The target is a Redoxin domain-containing protein from Hyellaceae.

Target sequence: MNTIGNYAPDFELPGIDQKVYHLGNYRRQFQAIAVVFMSDLSEVNHYIERLKQLQTDFGGQKFTVIAIDSNYSPQPIAENIKAMQKYAHARKLNFPYLRDSNQDVAKAFKTQILPTVYLLDSDAVIRYQGRIDDGTESAVNHHYLRNSVESMLAGGRIERNYVDPVGVKINWRPQ

Starting binder sequence: MSLPEKLFKRLVRLYKNGKISKEDYEFLKDVYKNMKDEAKNGKYTSSDESFFLEIYEEIMKKYQ

A model of the two together, with the target as the first chain:
Amino acid sequence: MNTIGNYAPDFELPGIDQKVYHLGNYRRQFQAIAVVFMSDLSEVNHYIERLKQLQTDFGGQKFTVIAIDSNYSPQPIAENIKAMQKYAHARKLNFPYLRDSNQDVAKAFKTQILPTVYLLDSDAVIRYQGRIDDGTESAVNHHYLRNSVESMLAGGRIERNYVDPVGVKINWRPQ
Amino acid sequence: MSLPEKLFKRLVRLYKNGKISKEDYEFLKDVYKNMKDEAKNGKYTSSDESFFLEIYEEIMKKYQ
Repeated sequence: MNTIGNYAPDFELPGIDQKVYHLGNYRRQFQAIAVVFMSDLSEVNHYIERLKQLQTDFGGQKFTVIAIDSNYSPQPIAENIKAMQKYAHARKLNFPYLRDSNQDVAKAFKTQILPTVYLLDSDAVIRYQGRIDDGTESAVNHHYLRNSVESMLAGGRIERNYVDPVGVKINWRPQ
Repeated sequence: MSLPEKLFKRLVRLYKNGKISKEDYEFLKDVYKNMKDEAKNGKYTSSDESFFLEIYEEIMKKYQ
């Protein structure tokens, strides 16, 4: 579902650094936030270096990535966080990675596909939504997220503000 | 003394007496310290306390 122009849902989620991140509070430090729903999946892992590069290139310009793992797990929250810490260490993640154990944040964002990004401005308005880029099998031809970040930080419009996500369905808690 | 402080003191006693693993102690200690550090920086919320309480209860189930 396209949510461009809406206020992003607020959230309070624990991260792999064992801190609780509060979007409403945290966003005051930034002009742009890329909220990325993702898990340790092959469909996500090929984007990781490009996400890390985005963080490196723009982190000094009041930009950050915030990644969220909302996939269902029967494991306790502490065990999920420990597994995410191992993943983040192995991939040398350079951005916050948060756990949405009850999946309320994924539901509020209406996300269905991993990975999906929501690029927020300083008012938490969604300015870009969908696919990170088109580089799943070849060189990247369309840098959807990166171009959107560049435009927003320069004070410009995002011309292509929605691109259908490509990936795998989020794993919802069984009823 | 607040409930988190009471539980943390109990946690320290359990660890000193060999009643909880080093791994679980260190995890809970880090959550508690992060909660306290957020309070110093004026960023503390009731959600930070709730997270500590939730994780404490979850981990301590192993030792029941």

Every structure here, and the effect of every mutation, is inferred from computer prediction rather than measured.

## Candidate 1: position 58

Changing the binder's E to R at position 58 is predicted to be severely damaging. E58 rests against target P76 and I77 and hydrogen-bonds to the backbone of I77 and A78, where a helix begins. With arginine, no reliable complex emerges. A long, positive side chain probably suits the exposed backbone NH groups of a helix start poorly.

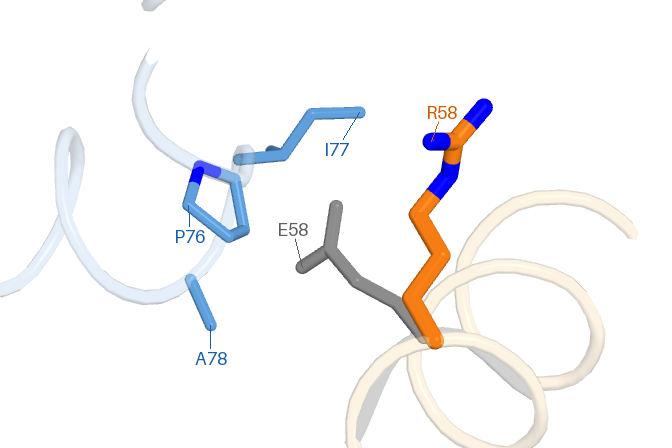
E to R at position 58, overlaid on the earlier pose near P76, I77 and A78, with the old side chain gray, the new orange and target residues blue. In every panel, a dashed line is a polar contact in that particular model; the discussion ignores those that don't recur across predictions.

## Candidate 2: positions 51 and 58

Together, F to A at position 51 and E to F at position 58 are predicted to be highly damaging. Alanine gives up the ring that covers target P14, V20 and I81, while phenylalanine cannot make E58's hydrogen bonds. Either could account for the uncertain binding mode.

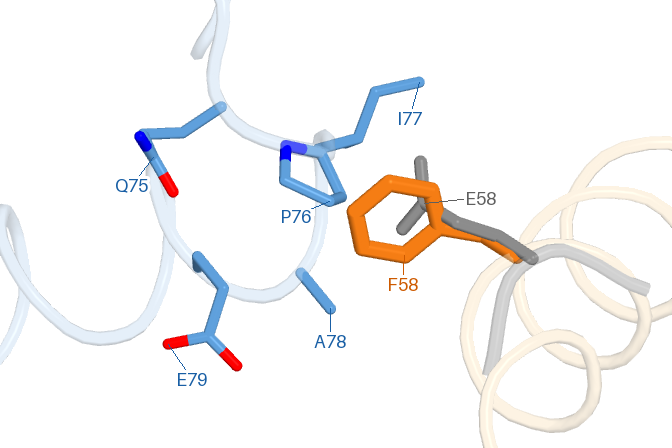
E to F at position 58, overlaid on the earlier pose beside target Q75 through E79.

## Candidate 3: position 23

E to K at position 23 is predicted to be very damaging. Binder E23 lies against target K82 and forms a salt bridge with it. Lysine would turn that attraction into repulsion, a plausible reason why the binder no longer docks convincingly.

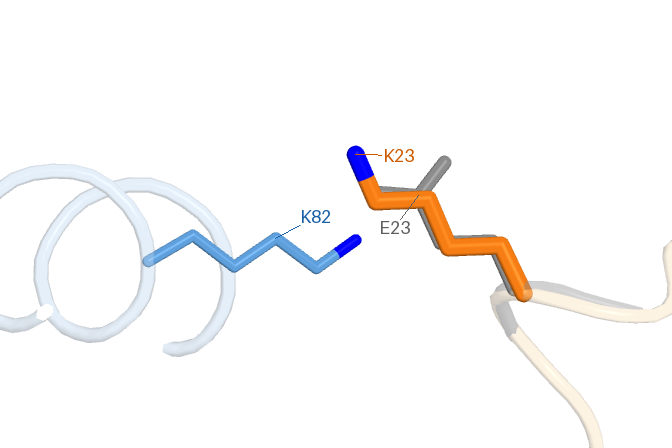
E to K at position 23, overlaid on the earlier pose near target K82.

## Candidate 4: position 23

Severe damage is also predicted for E to Q at position 23. Glutamine keeps roughly the shape of glutamate without its charge, yet gives no dependable pose. This suggests that the negative charge facing target K82 matters in itself.

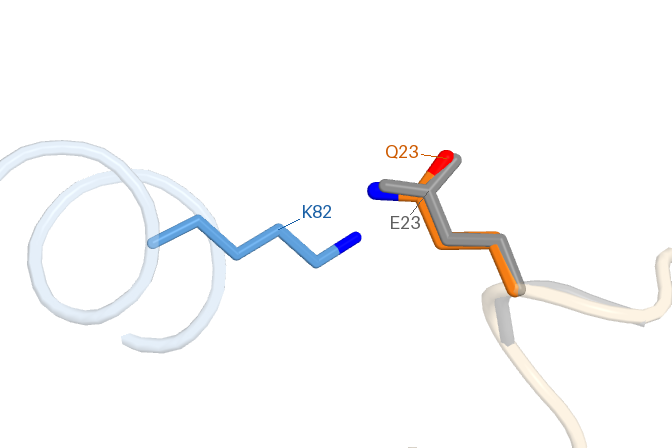
E to Q at position 23, overlaid on the earlier pose near target K82.

## Candidate 5: position 51

F to I at position 51 is predicted to be strongly damaging, leaving the binder's placement unresolved. Isoleucine is hydrophobic too, but shorter and branched, and presumably cannot span target P14, V20 and I81 as the flat ring does.

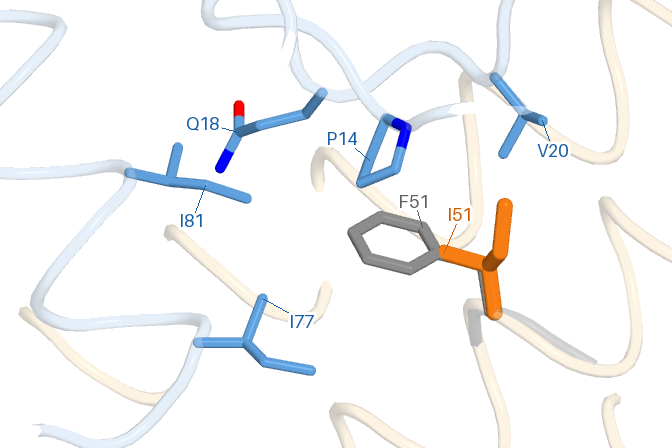
F to I at position 51, overlaid on the earlier pose among target P14, Q18, V20, I77 and I81.

## Candidate 6: positions 24 and 27

The pair D to P at position 24 and F to Q at position 27 is predicted to be deeply damaging. Binder D24 makes a second salt bridge to target K82, and F27 nestles among Q18, A78, I81 and K82. Proline removes a charge and may distort the binder's second helix, while glutamine replaces a nonpolar ring. Their effects cannot be separated.

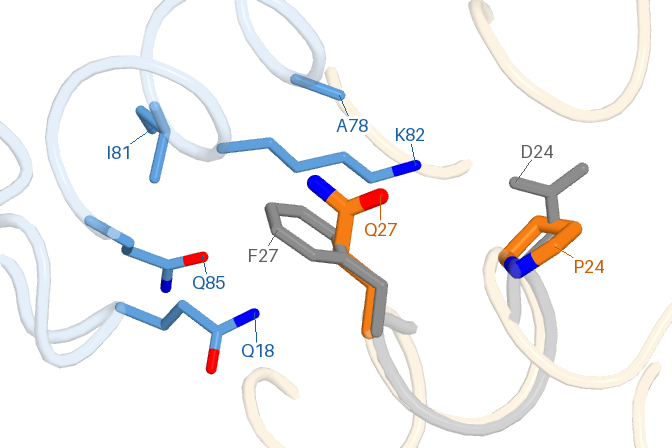
D to P at position 24 and F to Q at position 27, overlaid on the earlier pose near target Q18, A78, I81, K82 and Q85.

## Candidate 7: positions 31 and 58

V to I at position 31 with E to S at position 58 is predicted to be tolerated, with no real change. Isoleucine meets target Q18 as valine does. Serine only grazes P76 and loses the backbone hydrogen bonds, so these appear dispensable here, and arginine's earlier cost may reflect its bulk or charge. Neither mutation is kept.

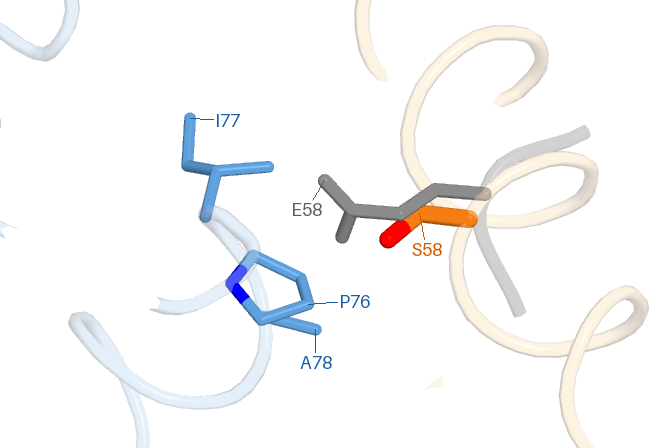
E to S at position 58 beside target P76, I77 and A78.

## Candidate 8: positions 51 and 62

Combining F to E at position 51 with K to D at position 62 is predicted to be severely damaging. The first puts a charge on a nonpolar patch. The second replaces a salt bridge to target E79 with like charges, although it removes a positive charge near K82. No credible pose remains to show which matters more.

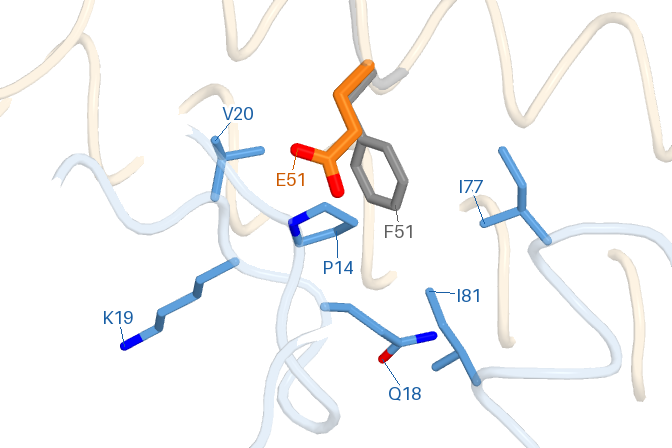
F to E at position 51, overlaid on the earlier pose among target P14, Q18, K19, V20, I77 and I81.

## Candidate 9: position 51

For F to T at position 51, the prediction is again very damaging, with no settled binding mode. Small and partly polar, threonine probably leaves much of target P14, V20 and I81 uncovered.

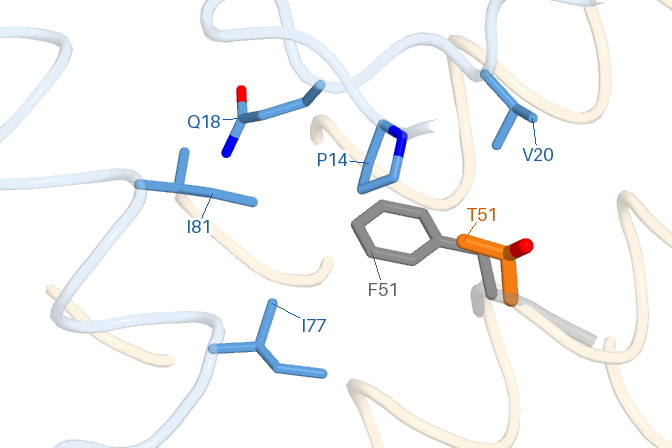
F to T at position 51, overlaid on the earlier pose among target P14, Q18, V20, I77 and I81.

## Candidate 10: positions 27 and 51

F to L at position 27 plus F to M at position 51 is predicted to be highly damaging. Both replacements stay hydrophobic, but the two rings that share target I81 are gone. Nonpolar character alone seems insufficient at one or both sites.

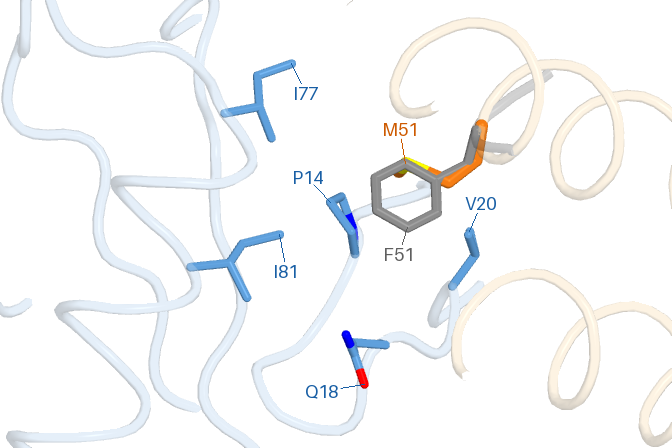
F to M at position 51, overlaid on the earlier pose among target P14, Q18, V20, I77 and I81.

## Candidate 11: position 27

On its own, F to S at position 27 is predicted to be strongly damaging. Serine is probably too small to fill the space among target Q18, A78, I81 and K82. The starting sequence remains the best design so far.

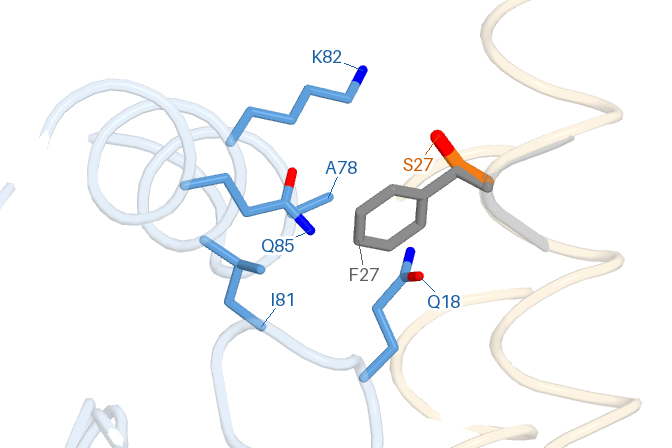
F to S at position 27, overlaid on the earlier pose near target Q18, A78, I81, K82 and Q85.

## Candidate 12: position 48

D to A at position 48 is predicted to be advantageous. Aspartate skims target V20 and H22, alanine skims only V20, and binder T45 stops resting on H22. These contacts do not explain the gain, though alanine may stabilize the binder's third helix or spare V20 a charged neighbour. This becomes the best design so far.

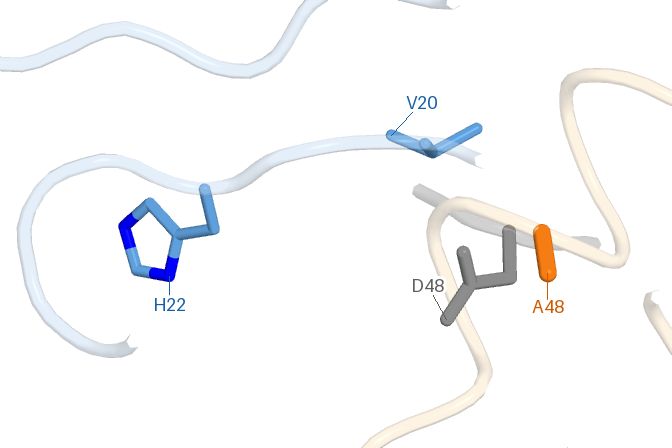
D to A at position 48 near target V20 and H22.

## Candidate 13: position 30

Adding D to K at position 30 is predicted to be advantageous. Aspartate hardly reaches target Q18, whereas the longer lysine lies against it. A positive charge may also suit the neighbouring target D17, although no salt bridge appears. K30 is carried forward with A48.

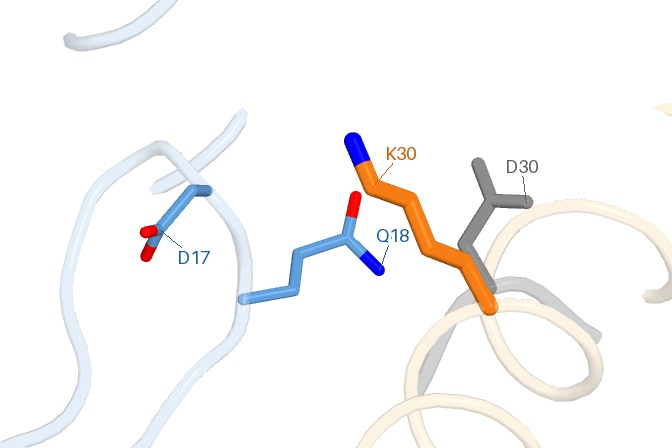
D to K at position 30 beside target D17 and Q18.

## Candidate 14: position 45

T to S at position 45 is predicted to be tolerated, making little difference. Neither residue holds a lasting contact with the target in this background, so the lost methyl group probably matters little. T45 stays.

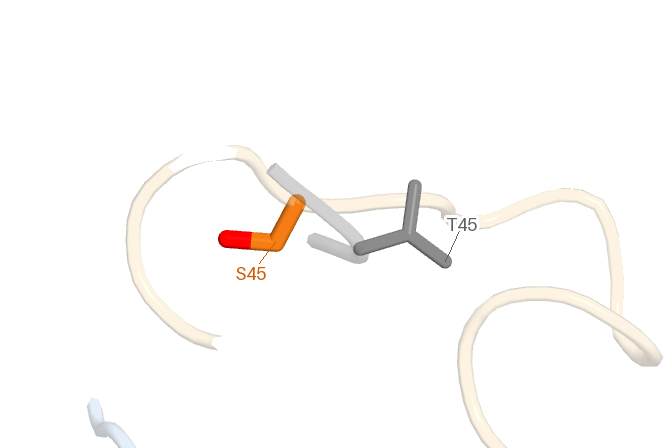
T to S at position 45, with no target residue close enough to draw.

## Candidate 15: positions 31 and 47

Made together, V to I at position 31 and S to T at position 47 are predicted to be advantageous. I31 still touches target Q18. T47 keeps serine's hydrogen bond to target E12 and adds packing against E12 and V20. Elsewhere, binder F51 gains contact with Q18 and I55 loses contact with A78. Threonine's extra methyl group may help, but neither mutation is tested alone. Both join the best design so far.

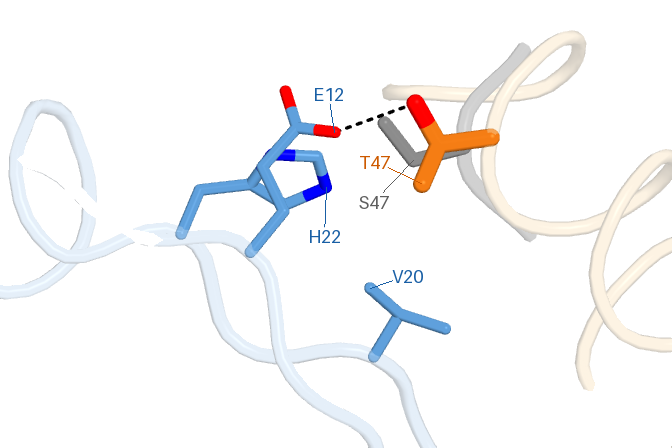
S to T at position 47 near target E12, V20 and H22.

## Candidate 16: position 55

I to S at position 55 is predicted to be tolerated, without net gain. Isoleucine leans on target I77, while serine just brushes I77 and A78. Binder F51 trades V20 for I77 and T45 meets E12, perhaps compensating. E23 also loses its salt bridge to target K82, so that bridge may matter less in this background. I55 is retained.

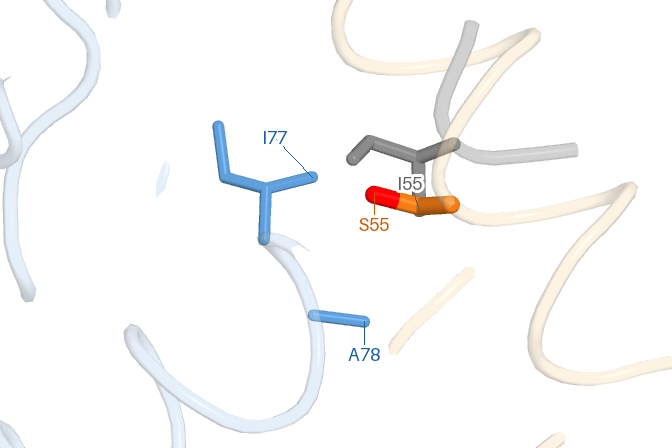
I to S at position 55 beside target I77 and A78.

## Candidate 17: position 46

With S to Q at position 46, the prediction is a tolerated, essentially neutral change. Neither polar side chain engages the target consistently, and the mutation is not adopted.

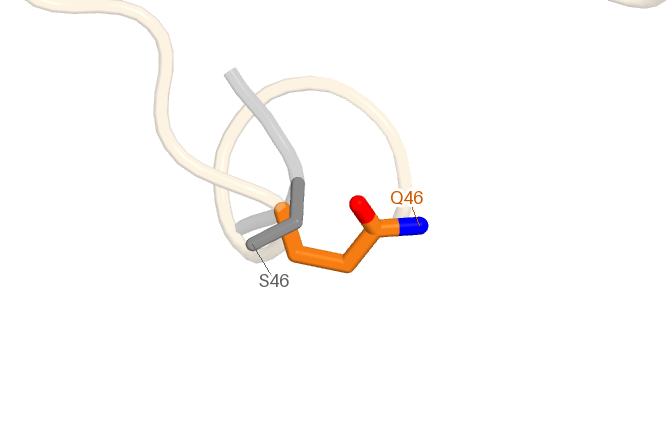
S to Q at position 46, with no target residue close enough to draw.

## Candidate 18: position 45

T to S at position 45, now alongside I31 and T47, is again predicted to be tolerated and neutral. Both side chains lack a stable target contact, and threonine remains.

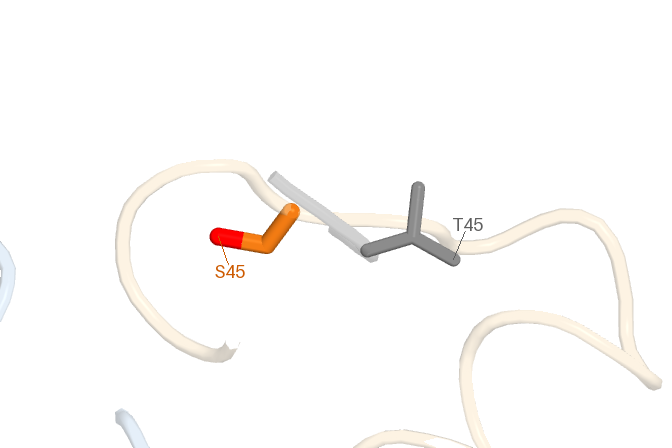
T to S at position 45 in the updated design, with no target residue close enough to draw.

## What the predictions favor

The best design overall is candidate 15, carrying D to K at position 30, V to I at position 31, S to T at position 47 and D to A at position 48. It is predicted to be far better than the start, with a confidently modelled interface.

Final binder sequence: MSLPEKLFKRLVRLYKNGKISKEDYEFLKKIYKNMKDEAKNGKYTSTAESFFLEIYEEIMKKYQ

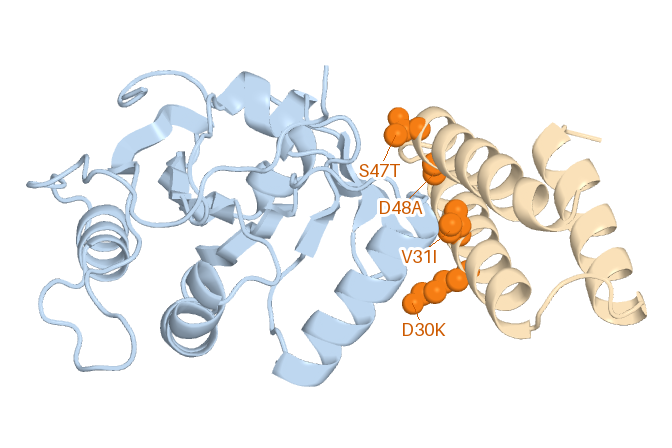
The final complex, with the target pale blue, the binder pale orange and the mutated side chains as orange spheres.

The predictions favor two aromatic anchors on the binder: F27 against target Q18, A78, I81 and K82, and F51 across P14, Q18, V20 and I81. Every candidate that replaces either fares far worse. They also favor an acid at position 23 facing target K82, with D24 supplying a second salt bridge.

Around this core, the preferred design has a long lysine at position 30 and isoleucine at 31 against target Q18, threonine at 47 hydrogen-bonding to E12, and a small, uncharged alanine at 48. Binder positions 45, 46 and 55 accept the polar replacements tried, and 58 accepts serine when paired with I31. The changes to avoid are smaller or polar side chains at the anchors, a neutral or positive residue at 23, and arginine at 58.